Client: The target is the IPTL-CTERM protein sorting domain-containing protein from Comamonas serinivorans: MVALWAGQAMADVVLTAHLAPPTQPWYVNDTHDFAITVTNSGTDPSPAGASVYIAVPLETELVTPLPHGCVARPSALVQYVDCPVPVTAAGASTTLTLPATGLLVYEPPGNGMDLRVITQFSYDNGSGAVQQFPATYIGGPFYIVARPTQPVGTVAPVPTLGGWALGLLGASLAALGLRRKRQAA

The starting nanobody, numbered sequentially, is: QVQLQESGGGLVQAGGSLRLSCAASGNFRVILAMGWYRQAPGKEREFVASITRSGRTNYADSVKGRFTISRDNAKNTVYLQMNSLKPEDTAVYYCAVAARLRDSSGISDIYWGQGTQVTVSS

Computed backbone of the complex, before any changes:
Amino acid sequence: MVALWAGQAMADVVLTAHLAPPTQPWYVNDTHDFAITVTNSGTDPSPAGASVYIAVPLETELVTPLPHGCVARPSALVQYVDCPVPVTAAGASTTLTLPATGLLVYEPPGNGMDLRVITQFSYDNGSGAVQQFPATYIGGPFYIVARPTQPVGTVAPVPTLGGWALGLLGASLAALGLRRKRQAA
Amino acid sequence: QVQLQESGGGLVQAGGSLRLSCAASGNFRVILAMGWYRQAPGKEREFVASITRSGRTNYADSVKGRFTISRDNAKNTVYLQMNSLKPEDTAVYYCAVAARLRDSSGISDIYWGQGTQVTVSS
């Protein structure tokens, strides 16, 4: 326990969050995990009753039932959940894994806008009272993408179709291949 | 510019029904969620119902089983069917939209309508 005027600006309990990038690529309608790692860099174990408020982008939707004892806030337009934070020893970490479905393609050209996760902790850091700490954006950019279409060179012949029908299918797939080639250049 | 056009409010007898509508127009890149809040005289604005783009719904406990929220994504319109109305449902009902604008670089914002009066007489 750090005494109040011990003067080190360090609290007995310091909880922070880190988000590993969700597994990429994240195709629309697939479920991937938000793996949120909580680390206690303080000198004491975190208290019972610590909690974290998590908001995820509305381009995603959290899978129900929520794990880890998390409870949705039904009175919000955005997806907020309140999750208990397990007692976490000094220097240790614990991970809250929230599965989510990708609902909308989100891959802006030039990376002008990133999808973000927001966390906000509430706990007693050793002061004797529960505090709500500032909200923090966590994690790097992630994207939700459309599935690639089948490349032209893999389309099997259709024995009864006329040549123009095969040509139309091939032209559509070739257009997607040309886009890939331009991006690689 | 964003516009939320609310309609369907009015005076109704207890036990009656009303259907609220709210059409959103403007420079939205995407509308992620739509919903309704209400404010009775002398009270804070409170959540009523919401619906996400995927169709997931949430309701305040005080309205579950009586109110139904729905949306038409093609028209960017949210509806609130209010059945079995009670005098305590009397309030100004506000449409709310969580969306990203085409010219925004930030996190989605919440846009509010001007409100429509619902009065339930005993």

Consultant: Every structure and outcome here is a computed view of the interface, not a laboratory measurement.

Client: True or false: the nanobody substitutions Arg56→His, Gly106→Thr and Ile110→Val together change predicted binding very little.

Consultant: False; predicted binding deteriorates. The mutant has no reliable pose, so its contacts are unknown. In the starting design, CDR2's Arg56 forms a salt bridge with target Glu61, while in CDR3, Gly106 grazes target Met113 and Ile110 rests on target Leu77. Shorter, mostly neutral histidine would probably lose that bridge, but no substitution is isolated. The starting design remains the current lead.

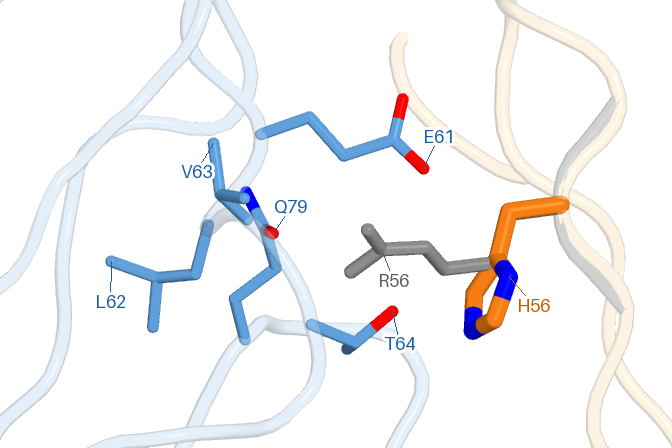
Arg56→His, overlaid on the earlier pose near target Glu61 and Leu62, with the old side chain gray, the new one orange and target residues blue. Each close-up shows one of several predicted models, with close polar atoms joined by dashes; only those that persist from model to model count as bonds in the text.

Client: What does Tyr59→Trp in CDR2 do to the predicted strength of the complex?

Consultant: Nothing notable. Neither ring touches the target consistently. Elsewhere, binder Phe47 gains contact with target Ala76, while binder Ser54 loses target Leu103. The substitution is not kept.

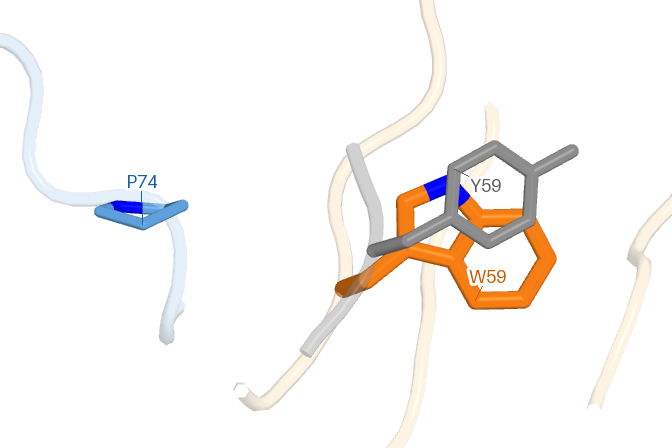
Tyr59→Trp, shown with target Pro74.

Client: True or false: Arg53→Tyr in CDR2 makes the nanobody a weaker predicted binder.

Consultant: False; it is predicted to bind more strongly. Both side chains lie against target Leu104, and binder Ile107 loses target Tyr137, so the contacts alone don't explain the gain. An uncharged aromatic ring plausibly suits a leucine surface better than arginine does. This mutant becomes the current lead.

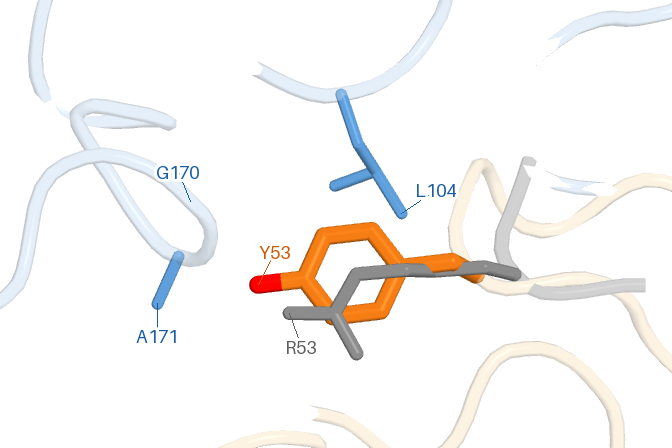
Arg53→Tyr, shown with target Leu104.

Client: Does Asp103→Ser in CDR3 leave predicted binding unchanged?

Consultant: Yes, essentially unchanged. The aspartate has no stable partner on the target, and serine only brushes target Met113, so the charge seems dispensable. The current lead stays.

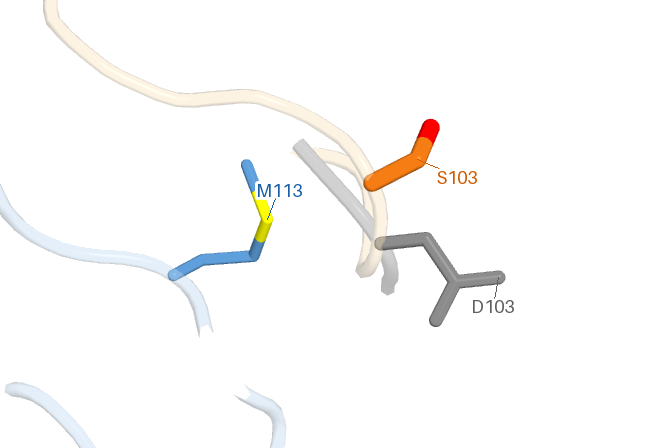
Asp103→Ser, shown with target Met113.

Client: True or false: compared with the current lead, Val30→Leu with Tyr53→Phe changes predicted binding very little.

Consultant: True. CDR1 position 30 only skims target Leu104 with either side chain. Phenylalanine covers that leucine as tyrosine does, suggesting the hydroxyl matters little. Binder Ala33 loses target Leu77, and neither substitution is kept.

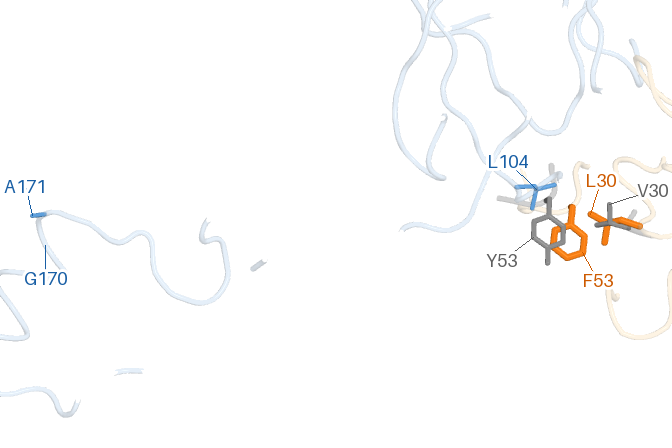
Tyr53→Phe and Val30→Leu, shown with target Leu104.

Client: What do Asn58→Met, Asp103→Gly and Ile110→Asp do to the modelled strength of the complex?

Consultant: They strengthen it. In CDR2, Asn58 has no lasting contact in the current lead, whereas methionine settles against target Pro74, a natural nonpolar partner. Position 103 stays off the target, and Asp110 touches target Leu77 as isoleucine did. Binder Tyr37 and Arg56 gain hydrogen bonds to the target backbone at Ala76 and Leu62, respectively. Binder Ala33 trades target Leu77 for Leu58, and binder Arg29 loses target Tyr106. The credit can't be divided, and all three enter the current lead.

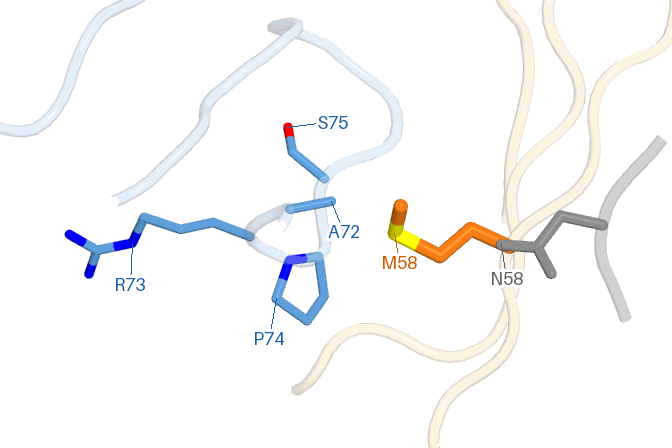
Asn58→Met, shown with target Arg73, Pro74 and Ser75.

Client: True or false: Ala33→Met with Ile107→Thr weakens predicted binding.

Consultant: False; predicted binding gets stronger. In CDR1, Ala33 reaches only target Leu58, while methionine spans target Leu58, Ala76 and Leu77, apparently filling out a hydrophobic patch. CDR3 position 107 swaps a faint touch on target Met113 for one on Tyr137. Binder Thr52 also gains a hydrogen bond to target Glu61, and binder Ser105 meets target Met113. Methionine is the likelier contributor, though it isn't tested alone. Both join the current lead.

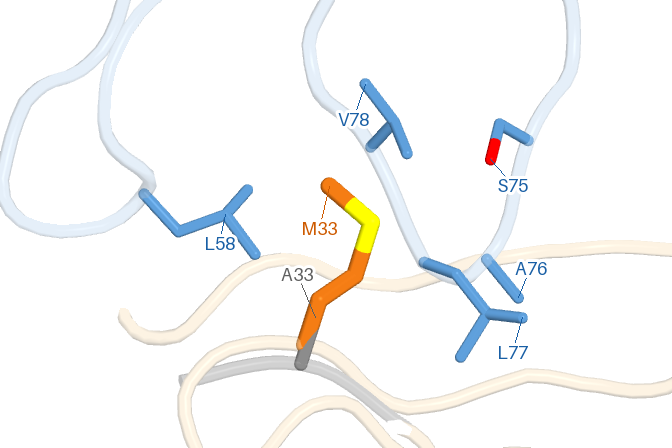
Ala33→Met, shown with target Leu58, Ala76 and Leu77.

Client: Do Leu32→Phe, Ser50→Phe and Ser105→Tyr leave predicted binding unchanged?

Consultant: No, it goes down sharply. In CDR1, Phe32 keeps leucine's contacts with target Leu58 and Glu59 and adds Leu104. In CDR3, Tyr105 extends from target Met113 to Tyr106, Pro108 and Pro109. But CDR2's Ser50 hydrogen-bonds to the backbone of target Ser75 and sits against Ala76, and phenylalanine loses both. That small polar anchor may matter more than the added surface. None is kept.

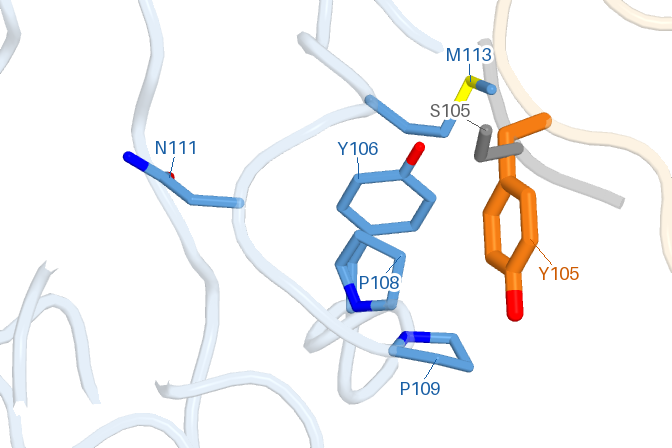
Ser105→Tyr, shown with target Tyr106, Pro108, Pro109 and Met113.

Client: True or false: Leu32→Gln, Ser54→Glu and Asp110→Asn change predicted binding very little.

Consultant: False; it deteriorates severely. CDR2's Ser54 hydrogen-bonds to target Glu61. Glutamate keeps a bond through its backbone but places negative charge beside that acid, a likely source of repulsion. Gln32 gives up target Glu59 for a hydrogen bond to Glu61, Asn110 stays on target Leu77, and binder Met33 loses target Leu58. The current lead stays.

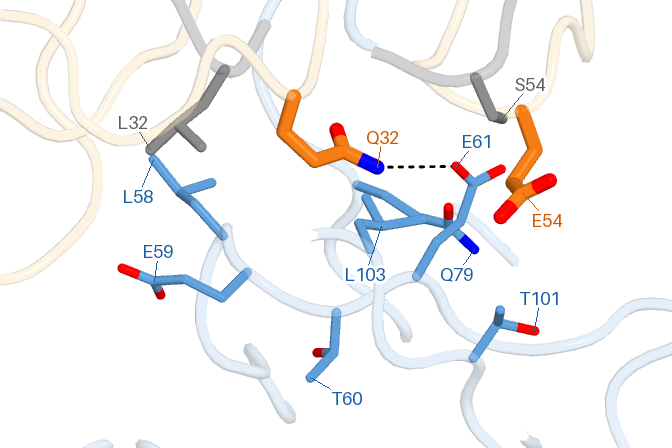
Leu32→Gln and Ser54→Glu, shown with target Leu58, Glu59 and Glu61.

Client: What do Ser54→Phe and Ala98→Leu do to the predicted strength of the complex?

Consultant: They weaken it greatly. Phe54 lies on target Leu103 and Leu104 but cannot replace serine's bond to Glu61. In CDR3, Leu98 contacts target Leu58 instead of alanine's partner, Leu77. Binder Tyr37, Thr52 and Arg56 each lose a hydrogen bond too, suggesting that the extra bulk disturbs a close fit. Neither is kept.

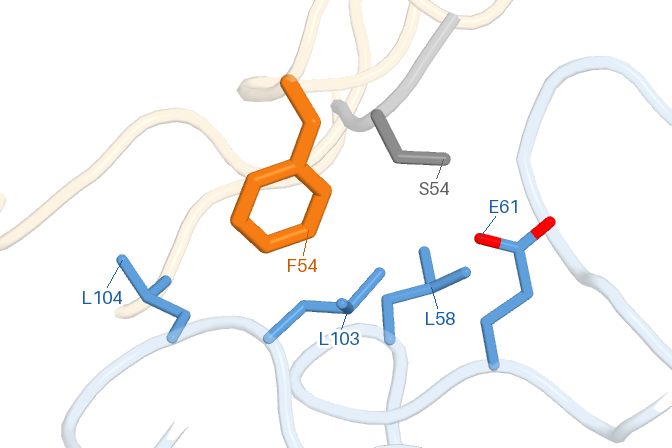
Ser54→Phe, shown with target Glu61, Leu103 and Leu104.

Client: True or false: Arg29→Met, Ser50→Tyr and Arg56→Tyr make a weaker predicted binder.

Consultant: True, much weaker. Three polar anchors disappear together. CDR1's Arg29 bonds to the backbone of target Val105, while methionine finds no stable partner. Tyr50 loses the bond to target Ser75 and only grazes Pro74 and Gln79. Tyr56 still touches target Glu61, but without the salt bridge or the bond to Leu62. Their separate costs are unknown, and the current lead stays.

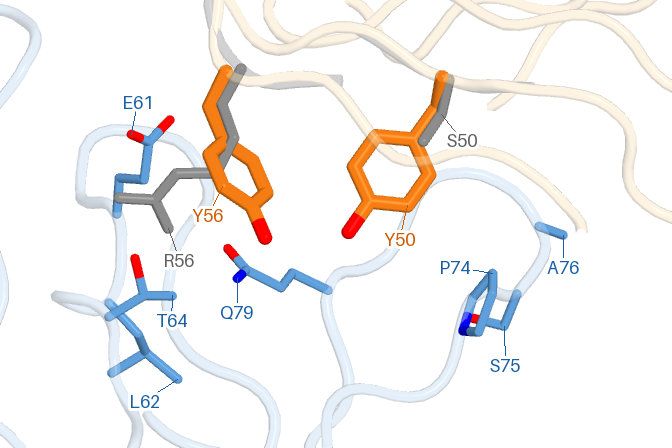
Arg56→Tyr and Ser50→Tyr, shown with target Glu61, Leu62, Pro74 and Ser75.

Client: Does Gly106→Ser leave predicted binding unchanged?

Consultant: Yes, about the same. Glycine's backbone hydrogen bond to target Tyr106 gives way to serine's contact with target Met113, apparently an even trade. It is not carried forward.

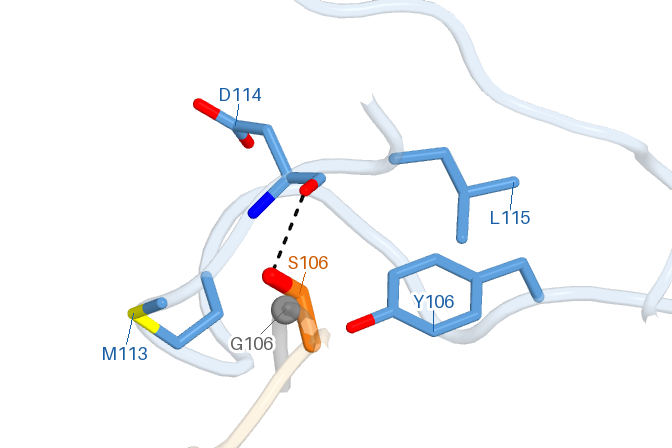
Gly106→Ser, shown with target Tyr106 and Met113.

Client: True or false: Gly106→Glu changes predicted binding very little.

Consultant: True. Glutamate also trades away the bond to target Tyr106, leaning on Met113 and bonding to the backbone of Asp114, close to that residue's like charge. Binder Ser105 loses target Met113. This part of CDR3 seems able to accommodate different contacts. The current lead stays.

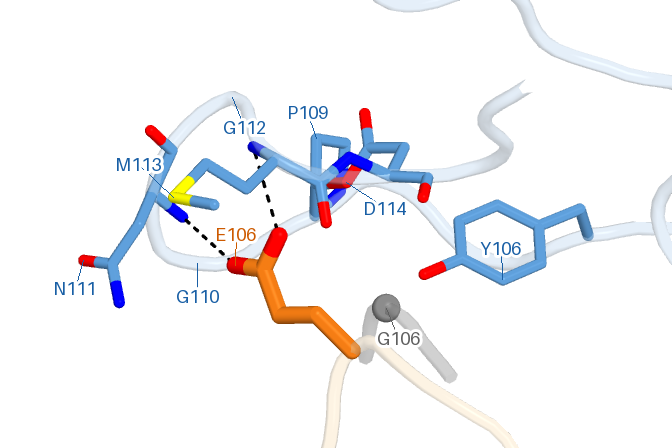
Gly106→Glu, shown with target Tyr106, Met113 and Asp114.

Client: What do Gly35→Asn and Tyr53→Leu do to the modelled strength of the complex?

Consultant: They weaken it severely. At the end of CDR1, Gly35 only just reaches target Ala76, and asparagine presses against it. Leu53 keeps tyrosine's contact with target Leu104. The pose moves, and binder Leu32, Met33 and Ser50 lose target Glu59, Leu58 and Ala76, respectively. Crowding at position 35 is plausible, though losing the ring may also count. Neither is kept.

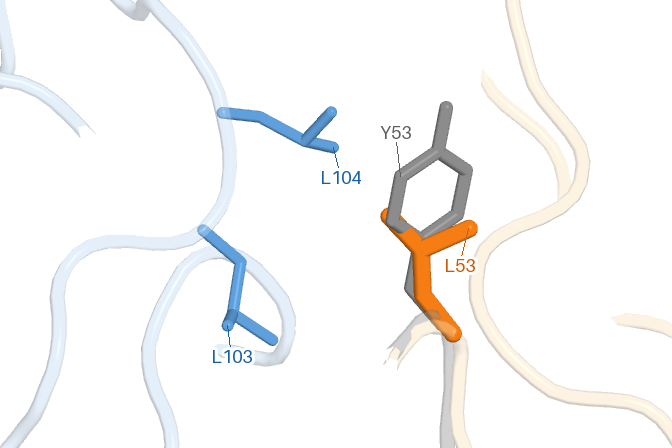
Tyr53→Leu, shown with target Leu103 and Leu104.

Client: True or false: Gly35→Leu alone makes a weaker predicted binder.

Consultant: True, far weaker. Leucine reaches target Leu77, but binder Met33 and Ser50 both lose target Ala76, and Ser50 loses its bond to Ser75. The side chain seems to occupy room that this target loop needs. Glycine stays.

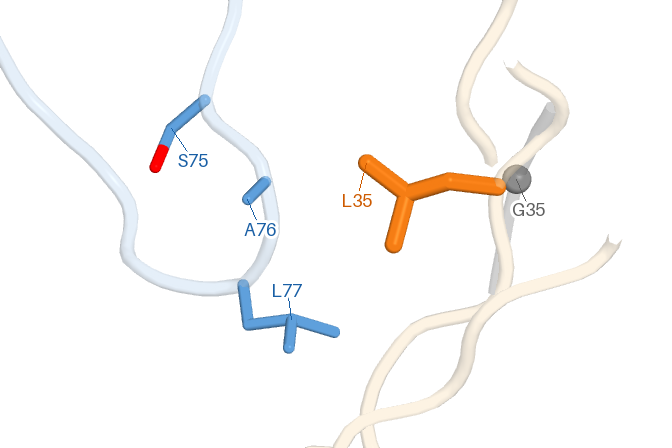
Gly35→Leu, shown with target Ser75, Ala76 and Leu77.

Client: Does Gly35→Ala leave predicted binding unchanged?

Consultant: No, it drops steeply. Alanine only brushes target Ala76 and Leu77, yet binder Ser50 again loses its bond to target Ser75. Binder Trp112 loses target Leu77, though binder Ser105 gains target Gly112. Even a methyl group appears too much, whether through crowding or altered backbone geometry. Glycine stays.

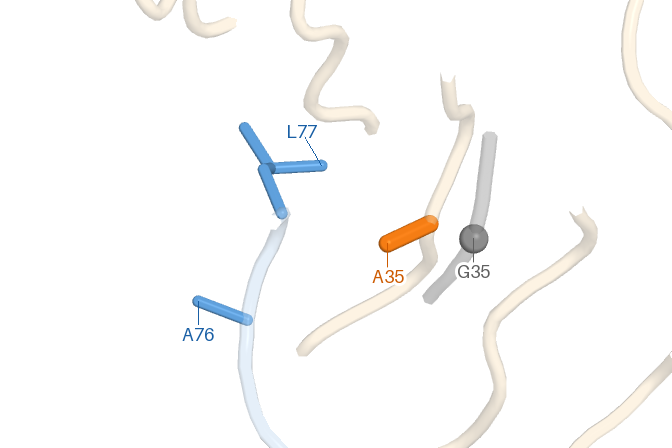
Gly35→Ala, shown with target Ala76 and Leu77.

Client: True or false: Met33→Ala, Ala98→Asn and Gly106→Ser change predicted binding very little.

Consultant: False; it deteriorates greatly. Alanine hardly reaches target Leu58, Ala76 and Leu77, which methionine covers. Asn98 adds target Leu58 to Leu77, placing a polar amide against two leucines. Ser106 again turns to target Met113, which binder Ser105 loses. Since Gly106→Ser alone is neutral, the cost probably lies at 33, 98 or both. None is kept.

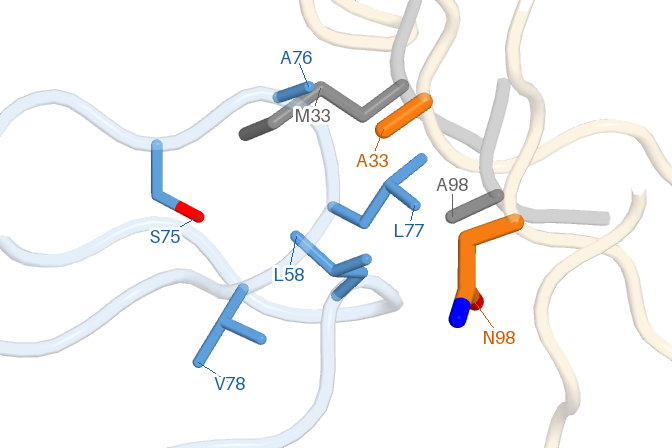
Met33→Ala and Ala98→Asn, shown with target Leu58, Ala76 and Leu77.

Client: What do Leu32→Met, Gly35→Asn and Gly106→Leu do to the predicted strength of the complex?

Consultant: They weaken it greatly, and the nanobody sits differently. Met32 holds target Leu58 but loses Glu59, Asn35 has no consistent contact, and Leu106 leaves target Tyr106 for Arg116 and Tyr137. Binder Arg29 gains a salt bridge to target Glu59, but binder Met33 loses target Leu58 and binder Tyr37 loses target Ala76. This fits the other replacements of Gly35, without isolating the cause. The current lead stays.

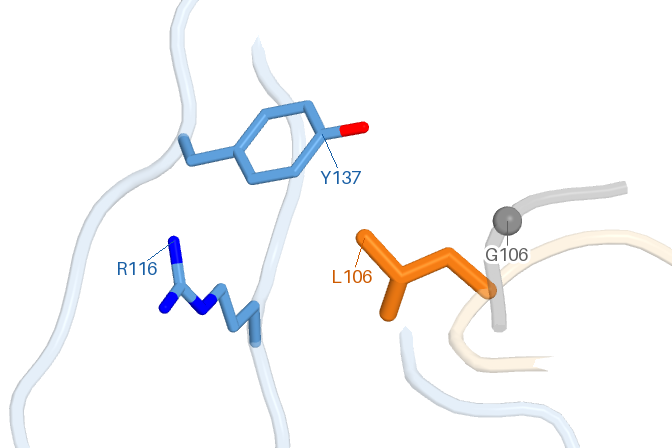
Gly106→Leu, with the old binder overlaid on the new pose, shown with target Arg116 and Tyr137.

Client: Which design is best overall?

Consultant: The current lead, carrying Ala33→Met, Arg53→Tyr, Asn58→Met, Asp103→Gly, Ile107→Thr and Ile110→Asp. It has a confidently modelled interface and is predicted to bind far better than the starting design: QVQLQESGGGLVQAGGSLRLSCAASGNFRVILMMGWYRQAPGKEREFVASITYSGRTMYADSVKGRFTISRDNAKNTVYLQMNSLKPEDTAVYYCAVAARLRGSSGTSDDYWGQGTQVTVSS

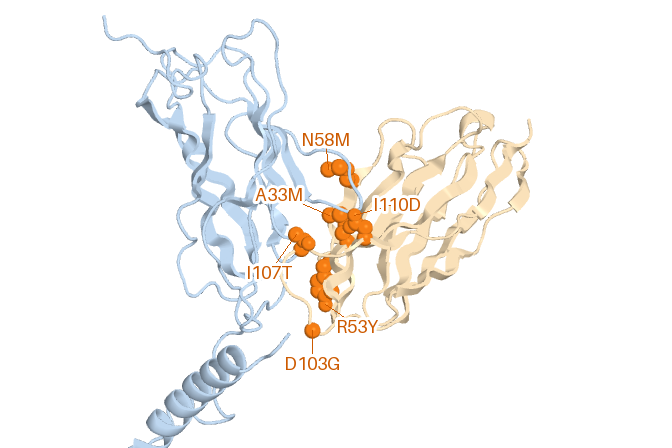
The whole final complex, with the target pale blue, the binder pale orange and side chains that differ from the start as orange spheres.

Client: So what does this target want from a binder?

Consultant: The predictions favor nonpolar cover beside precise polar anchors. Binder Leu32 and Met33 cover target Leu58, and Met33, Ala98 and Trp112 gather around target Leu77. An aromatic ring at binder position 53 suits target Leu104, and Met58 suits target Pro74.

Target Glu61 is met by binder Arg56 and the small hydroxyl side chains of Thr52 and Ser54, and target Glu59 by binder Arg100. Binder Ser50, Tyr37 and Arg29 hold the target backbone at Ser75, Ala76 and Val105, respectively.

The clearest predicted requirement is glycine at binder position 35. On evidence from combined substitutions, the predictions also disfavor rings at 50 and 54, an acid at 54, enlarging Ala98, shrinking Met33 and replacing Arg56. Positions 59, 103 and 106 tolerate the single substitutions tried. Extra contacts are not expected to pay when they cost the hydrogen bonds around target Glu61 and the Ser75–Leu77 loop.